Side-chain edits in a minibinder against a DUF6265 protein

The target was a DUF6265 domain-containing protein from Gammaproteobacteria.

Target sequence: MLRICCLLLLCLSDVYAAETLTLAPGQASPKASIEQLSWLAGHWRGEALGGTVEEHWAPPSAGSMAGTFKLSTDGKVKFYEIEIIREVNDSLMLQLKHFQHDLKGWEDKDQTVDFPLVKIEEDAAYFDGFTIRKISADEIHMFVVFEREPQLKQAVFKYNRVKP

Starting binder sequence: RERRRIRRRFFKNILKVLLDAHKNTGKLTQEGDGEYLLELPDGTRVFIDSASGEEPTSDMSDDADIDVVFDNR

The two are predicted to dock like this:
Amino acid sequence: MLRICCLLLLCLSDVYAAETLTLAPGQASPKASIEQLSWLAGHWRGEALGGTVEEHWAPPSAGSMAGTFKLSTDGKVKFYEIEIIREVNDSLMLQLKHFQHDLKGWEDKDQTVDFPLVKIEEDAAYFDGFTIRKISADEIHMFVVFEREPQLKQAVFKYNRVKP
Amino acid sequence: RERRRIRRRFFKNILKVLLDAHKNTGKLTQEGDGEYLLELPDGTRVFIDSASGEEPTSDMSDDADIDVVFDNR
Repeated sequence: MLRICCLLLLCLSDVYAAETLTLAPGQASPKASIEQLSWLAGHWRGEALGGTVEEHWAPPSAGSMAGTFKLSTDGKVKFYEIEIIREVNDSLMLQLKHFQHDLKGWEDKDQTVDFPLVKIEEDAAYFDGFTIRKISADEIHMFVVFEREPQLKQAVFKYNRVKP
Repeated sequence: RERRRIRRRFFKNILKVLLDAHKNTGKLTQEGDGEYLLELPDGTRVFIDSASGEEPTSDMSDDADIDVVFDNR
């Protein structure tokens, strides 16, 4: 009479499989070059968080890519991120800090939000809890995961390239 | 874990921004004891677990014991 519960849990897991990965304790990030992410360069726009989201990413230079994020609602910026992806120990690290619309920071001077690389493919970079996926030359998706329950939920940012 | 604590603070700060930005267009409902759901006009849903049981607000303390999970389309 109650033998269905295990099957239901398996079905739920399959339906909600995450697009993100986690770097295991003690696991080293795989070898990667910033040039493998050159497709990320550009101006990207989407709708998320109840507003318009935009990112700008500079092309690879000096082992790094610099970028920005902003959320705007009703024609006003709500917050920014300043972001980098840099080569570290023959791998990659995504790092960012948050700022109010007037550039007052959230994080302390020496504190960053860090996402070490877990896996890299031709069309995707999986940082720890943060995946960037190339859908096409003009479309990318970003996935950011939270942990609250055994069920994994993701914030998804769907971006289209803004042409000059 | 330091990364988990930093990410939890990061998402809590985003929640405060969203609560303020959508105070007139968002719908905040209580789903259970200490559990809240913020629904935004674009279909974004933000699940909030408040350890104190108190309703989250845009001016809540940085020390508020809040877990936040985003689920958007």

All structures and binding outcomes were computed rather than measured, so experiments might show otherwise.

Step 1. Asn72Met changed a binder loop residue that lay against target Ala155 and hydrogen-bonded to the backbone of target Val156. The predicted change in binding was negligible, and the starting design remained the parent sequence. Methionine touched target Leu49, Ala155, Val156 and Phe157, so wider nonpolar contact may have offset the lost hydrogen bond.

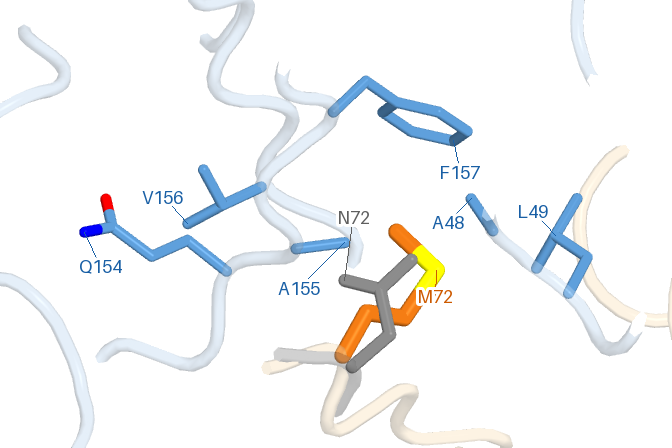
Asn72Met near target Leu49, Ala155 and Val156, with the old side chain gray, the new one orange and target residues blue. The close-ups each come from a single predicted structure, whose polar contacts are dashed; the description keeps to bonds found in a majority of the models.

Step 2. Phe47Arg replaced a ring in the binder's third strand that grazed target Lys153. With this edit, the modelled complex seemed more loosely bound, and the parent sequence was kept. The arginine could not be placed reliably, but a positive charge beside a lysine may have been unfavorable.

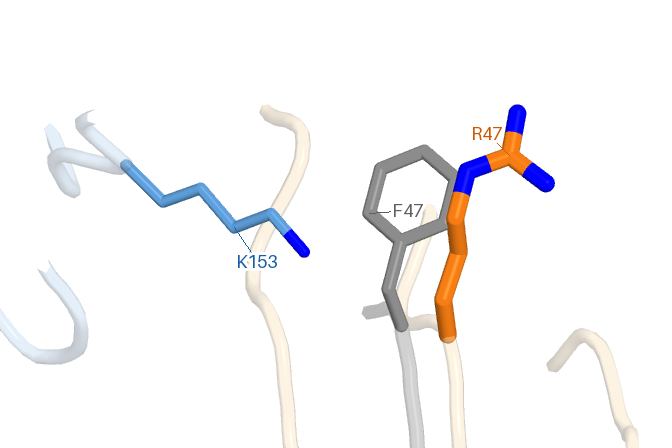
Phe47Arg beside target Lys153.

Step 3. Val69Tyr enlarged a residue in the binder's fourth strand that contacted target Phe146, Arg148 and Lys153. The edit was predicted to favor binding and entered the parent sequence. Tyrosine rested against target Glu149 and Lys153, while binder Phe70 lost contact with target Phe146 but gained a backbone-to-backbone hydrogen bond with target Gln154. Binder Arg8 and Phe10 also reached target Phe146 and Phe115, respectively. A ring with a polar tip plausibly suited this charged target loop and helped seat the strand.

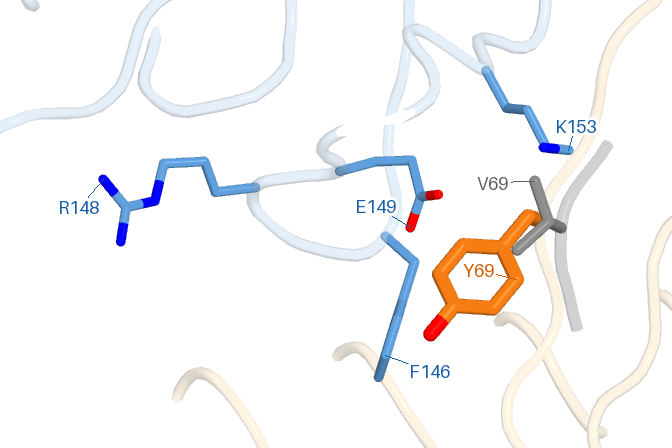
Val69Tyr among target Phe146, Arg148, Glu149 and Lys153.

Step 4. Val17Tyr+Ala21Glu altered two small residues of the binder's helix. Both touched target Lys78, and the valine also met target Trp106. Upon these edits, the complex was predicted to form far less readily, and neither was kept. No dependable structure emerged. Larger side chains may have crowded the helix face, although neither edit could be blamed individually.

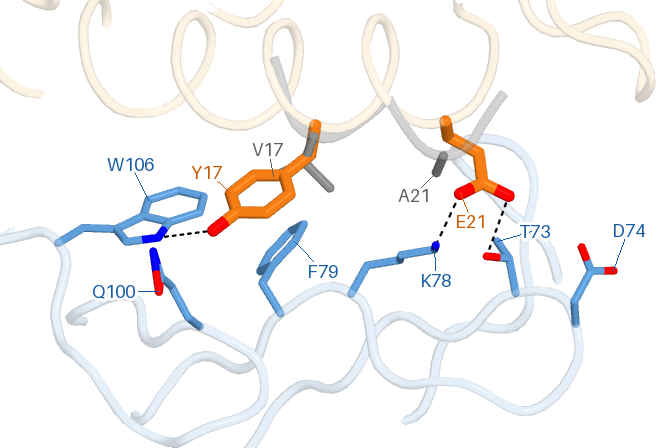
Val17Tyr+Ala21Glu near target Lys78, Phe79 and Trp106.

Step 5. Arg3Val changed a binder helix residue that lay against target Pro116 and formed a salt bridge with target Asp128. The predicted change in binding was a large decrease, so arginine stayed. The new contacts were uncertain, but valine is short and uncharged, making loss of the salt bridge a likely cause.

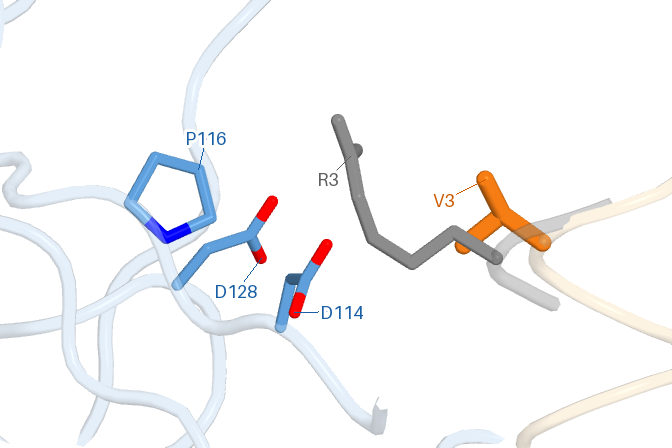
Arg3Val near target Asp114, Pro116 and Asp128.

Step 6. Val68Arg replaced a residue in the binder's fourth strand that only brushed target Phe146. With this edit, the modelled complex seemed much more loosely bound, and valine was retained. The variant had no reliable placement, and so slight an original contact did not explain the loss.

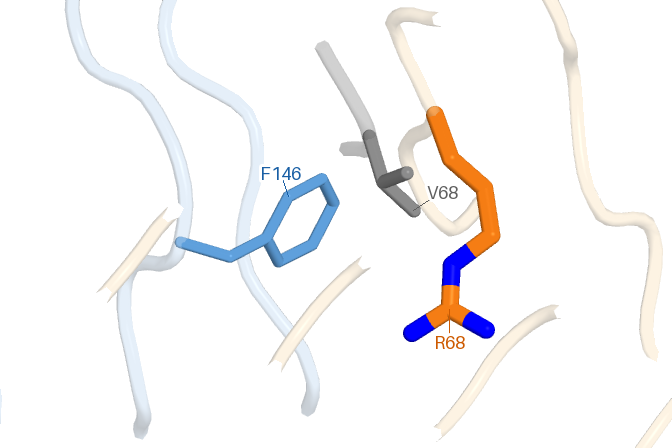
Val68Arg beside target Phe146.

Step 7. Arg7Lys+Phe47Tyr combined two conservative edits. In the binder's helix, Arg7 hydrogen-bonded to the backbones of target Asp114 and Asp128, formed a salt bridge with the latter and leaned on target Phe115. Binder Phe47 contacted target Lys153. The pair was predicted to disfavor binding strongly and was dropped. Its geometry remained unresolved. Lysine keeps arginine's charge but lacks its branched array of hydrogen-bond donors, which may have mattered, though the tyrosine could also have contributed.

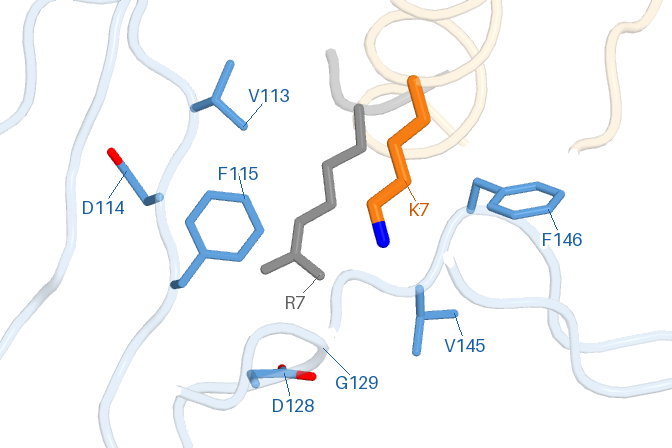
Arg7Lys near target Asp114, Phe115 and Asp128.

Step 8. Arg73Val changed the binder's C-terminal residue, which touched target Tyr16. Upon this edit, the complex was expected to form about as readily, and the parent sequence stood. Valine made no persistent target contact, suggesting that the arginine's contact had contributed little.

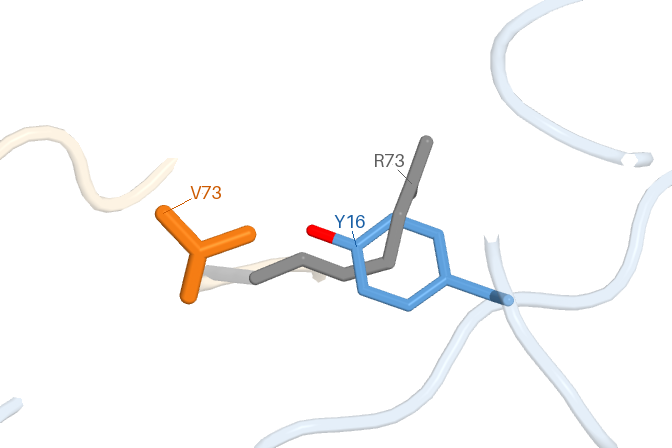
Arg73Val with target Tyr16.

Step 9. Arg9Tyr replaced a binder helix residue that hydrogen-bonded to target Gln111. The computed effect on binding was a large decrease, and the edit was discarded. Tyrosine's position was uncertain, but its rigid ring may have been unable to reproduce the flexible arginine's polar contact.

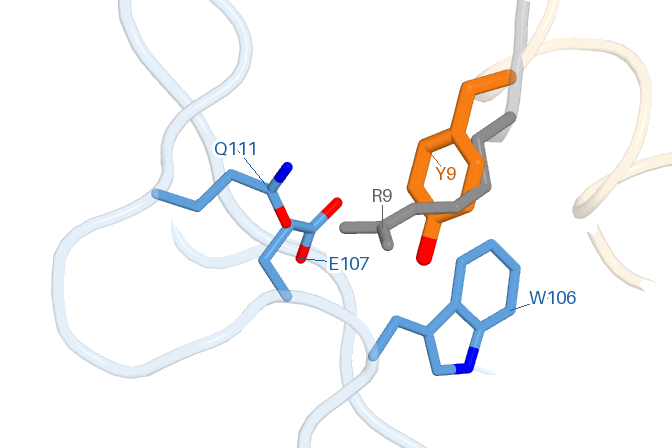
Arg9Tyr near target Trp106, Glu107 and Gln111.

Step 10. Tyr69Gln+Asn72Tyr altered the binder's fourth strand and the following loop. The original tyrosine contacted target Glu149 and Lys153, while the asparagine touched target Ala155 and Val156 and hydrogen-bonded to the latter's backbone. With both edits, the modelled complex seemed far more loosely bound, and neither was carried forward. No trustworthy arrangement was obtained. Removing one ring, introducing the other or both could have been responsible.

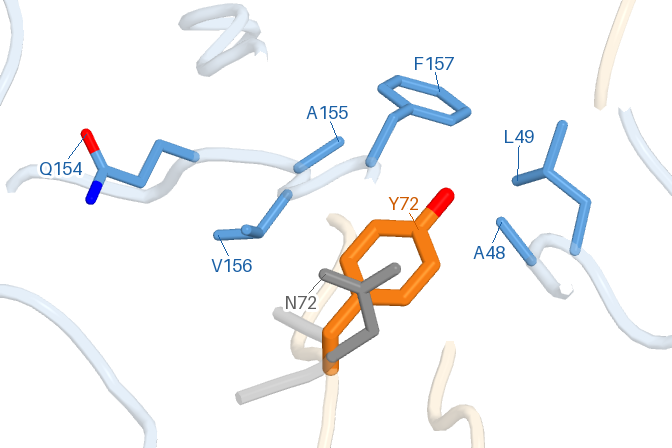
Asn72Tyr near target Leu49, Ala155 and Val156.

Step 11. Arg3Tyr put an aromatic residue in place of the binder arginine that touched target Pro116 and paired with target Asp128. The edit was predicted to disfavor binding strongly and was not kept. Its contacts could not be established. Since both valine and tyrosine fared poorly here, the missing charge seemed a better explanation than size.

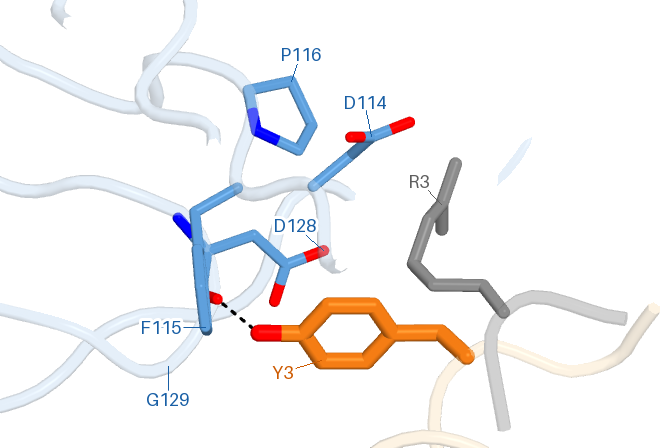
Arg3Tyr near target Asp114, Pro116 and Asp128.

Step 12. Ile6Met changed a binder helix residue that rested on target Gln111 and Val113. Upon this edit, the complex was predicted to form much less readily, so isoleucine remained. The variant could not be positioned with confidence. As both residues are nonpolar, isoleucine's compact, branched shape may have been what suited this site.

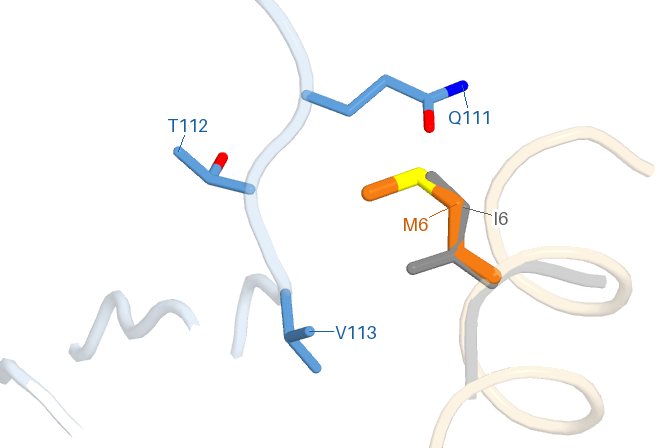
Ile6Met, overlaid on the parent's pose, near target Gln111, Thr112 and Val113.

Step 13. Asp42His replaced a binder loop residue that touched target Gly50 and hydrogen-bonded to its backbone. Predicted binding showed essentially no change, and the parent sequence was retained. Histidine instead contacted and hydrogen-bonded to target Glu47. Elsewhere, the binder's fourth strand gained contacts while its helix lost some, so these exchanges may have roughly cancelled.

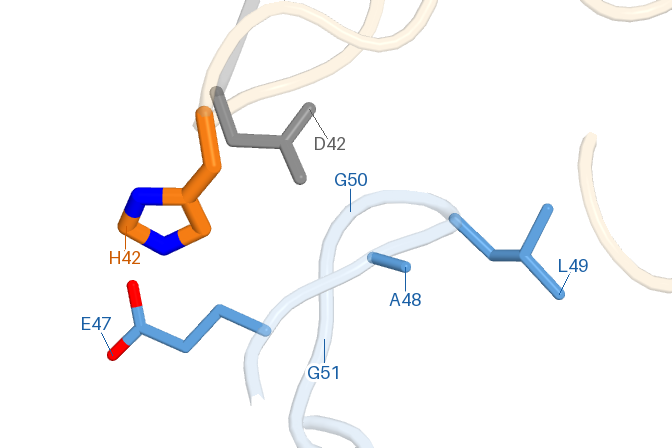
Asp42His near target Glu47, Leu49 and Gly50.

Step 14. His22Leu changed a binder helix residue that hydrogen-bonded to the backbone of target Leu49 and lay against target Gly50. With this edit, the modelled complex seemed much more loosely bound, and histidine stayed. No reliable structure was available, but leucine's side chain cannot hydrogen-bond and may have left the target backbone without a partner.

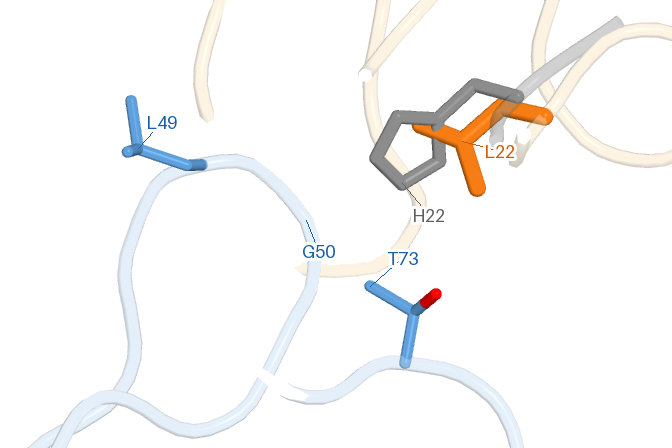
His22Leu near target Leu49, Gly50 and Thr73.

Step 15. Asp67Val replaced a residue in the binder's fourth strand that made marginal contact with target Phe146. The edit was predicted to disfavor binding and was set aside. Valine lay against target Glu147, and binder Tyr69 lost its contact with target Glu149. A nonpolar group beside a glutamate was probably poor compensation for that loss.

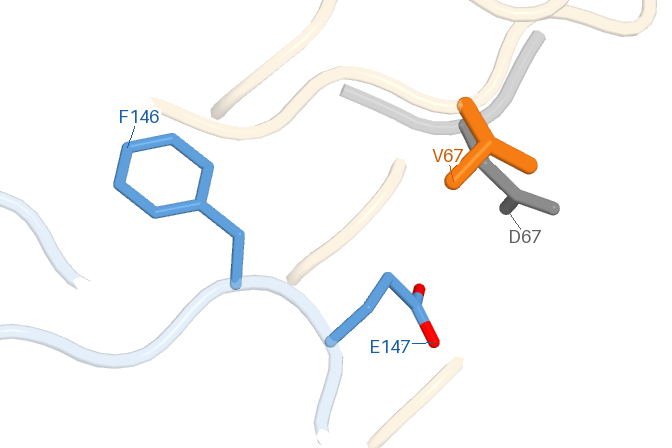
Asp67Val beside target Phe146 and Glu147.

Step 16. Phe10Met replaced a ring in the binder's helix that contacted target His98, Val113 and Phe115. Upon this edit, the complex was predicted to form far more readily, and the variant became the parent sequence. Methionine kept only the first two contacts, and binder Ile14 no longer touched target Phe79, so the contacts alone did not explain the gain. A slimmer, flexible side chain may have fitted against the target's strands with less strain.

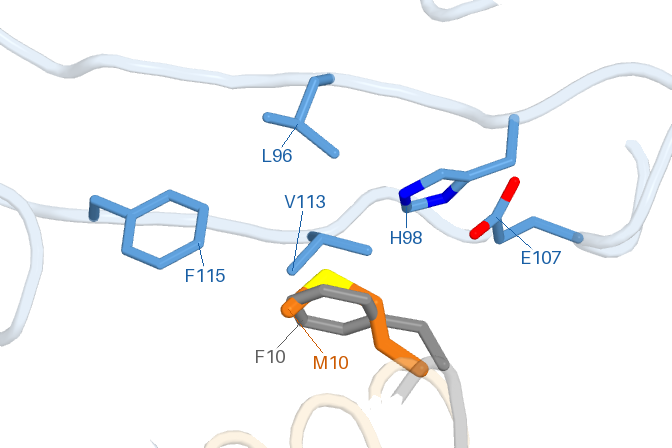
Phe10Met among target Leu96, His98, Val113 and Phe115.

Step 17. Arg1Asp+Arg73Gln altered both ends of the binder. Arg1 had no lasting target contact, and Arg73 now hydrogen-bonded to the backbone of target Gln151. The predicted change in binding was an increase, and both edits were kept. Aspartate likewise made no stable contact, while glutamine touched target Val156. Binder Arg3 gained contact with target Asp114, and binder Tyr69 hydrogen-bonded to target Glu149. An acidic residue near a helix's N-terminus can stabilize it, which may have helped, but neither edit was tested alone.

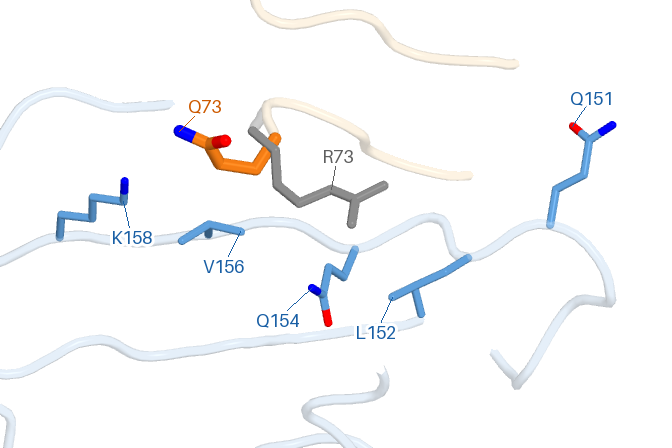
Arg73Gln near target Gln151, Val156 and Lys158.

The best design overall carried Arg1Asp+Phe10Met+Val69Tyr+Arg73Gln and was predicted to bind far better than the starting design, with a confidently modelled interface.

Final binder sequence: DERRRIRRRMFKNILKVLLDAHKNTGKLTQEGDGEYLLELPDGTRVFIDSASGEEPTSDMSDDADIDVYFDNQ

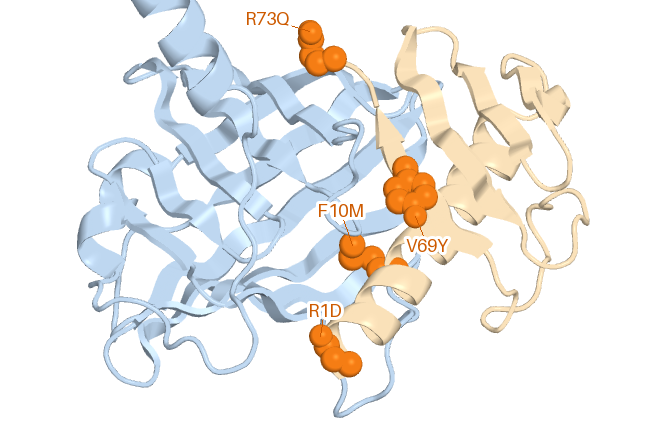
The whole final complex, with the target pale blue, the binder pale orange and side chains that differ from the start as orange spheres.

Against this target, the predictions favored a binder helix with polar anchors flanking a closely fitted nonpolar face. Arginines at binder positions 3 and 7 paired with target Asp128, and histidine at 22 hydrogen-bonded to the backbone of target Leu49. Between them, the preferred binder residues were branched isoleucine at 6 and flexible methionine at 10, both against target Val113, with arginine rather than tyrosine at 9. Small residues at binder positions 17 and 21, tested only together, appeared to suit the surface around target Lys78.

The binder's fourth strand and tail supplied the other main contact surface. There the predictions favored tyrosine at 69 against target Glu149 and Lys153, alongside the backbone hydrogen bond between binder Phe70 and target Gln154. Binder loop positions 42, 72 and 73 tolerated the single edits tried. The predictions argued against uncharged replacements at binder position 3, leucine at 22, arginine at 47 or 68, valine at 67, and enlarging 17 and 21 together.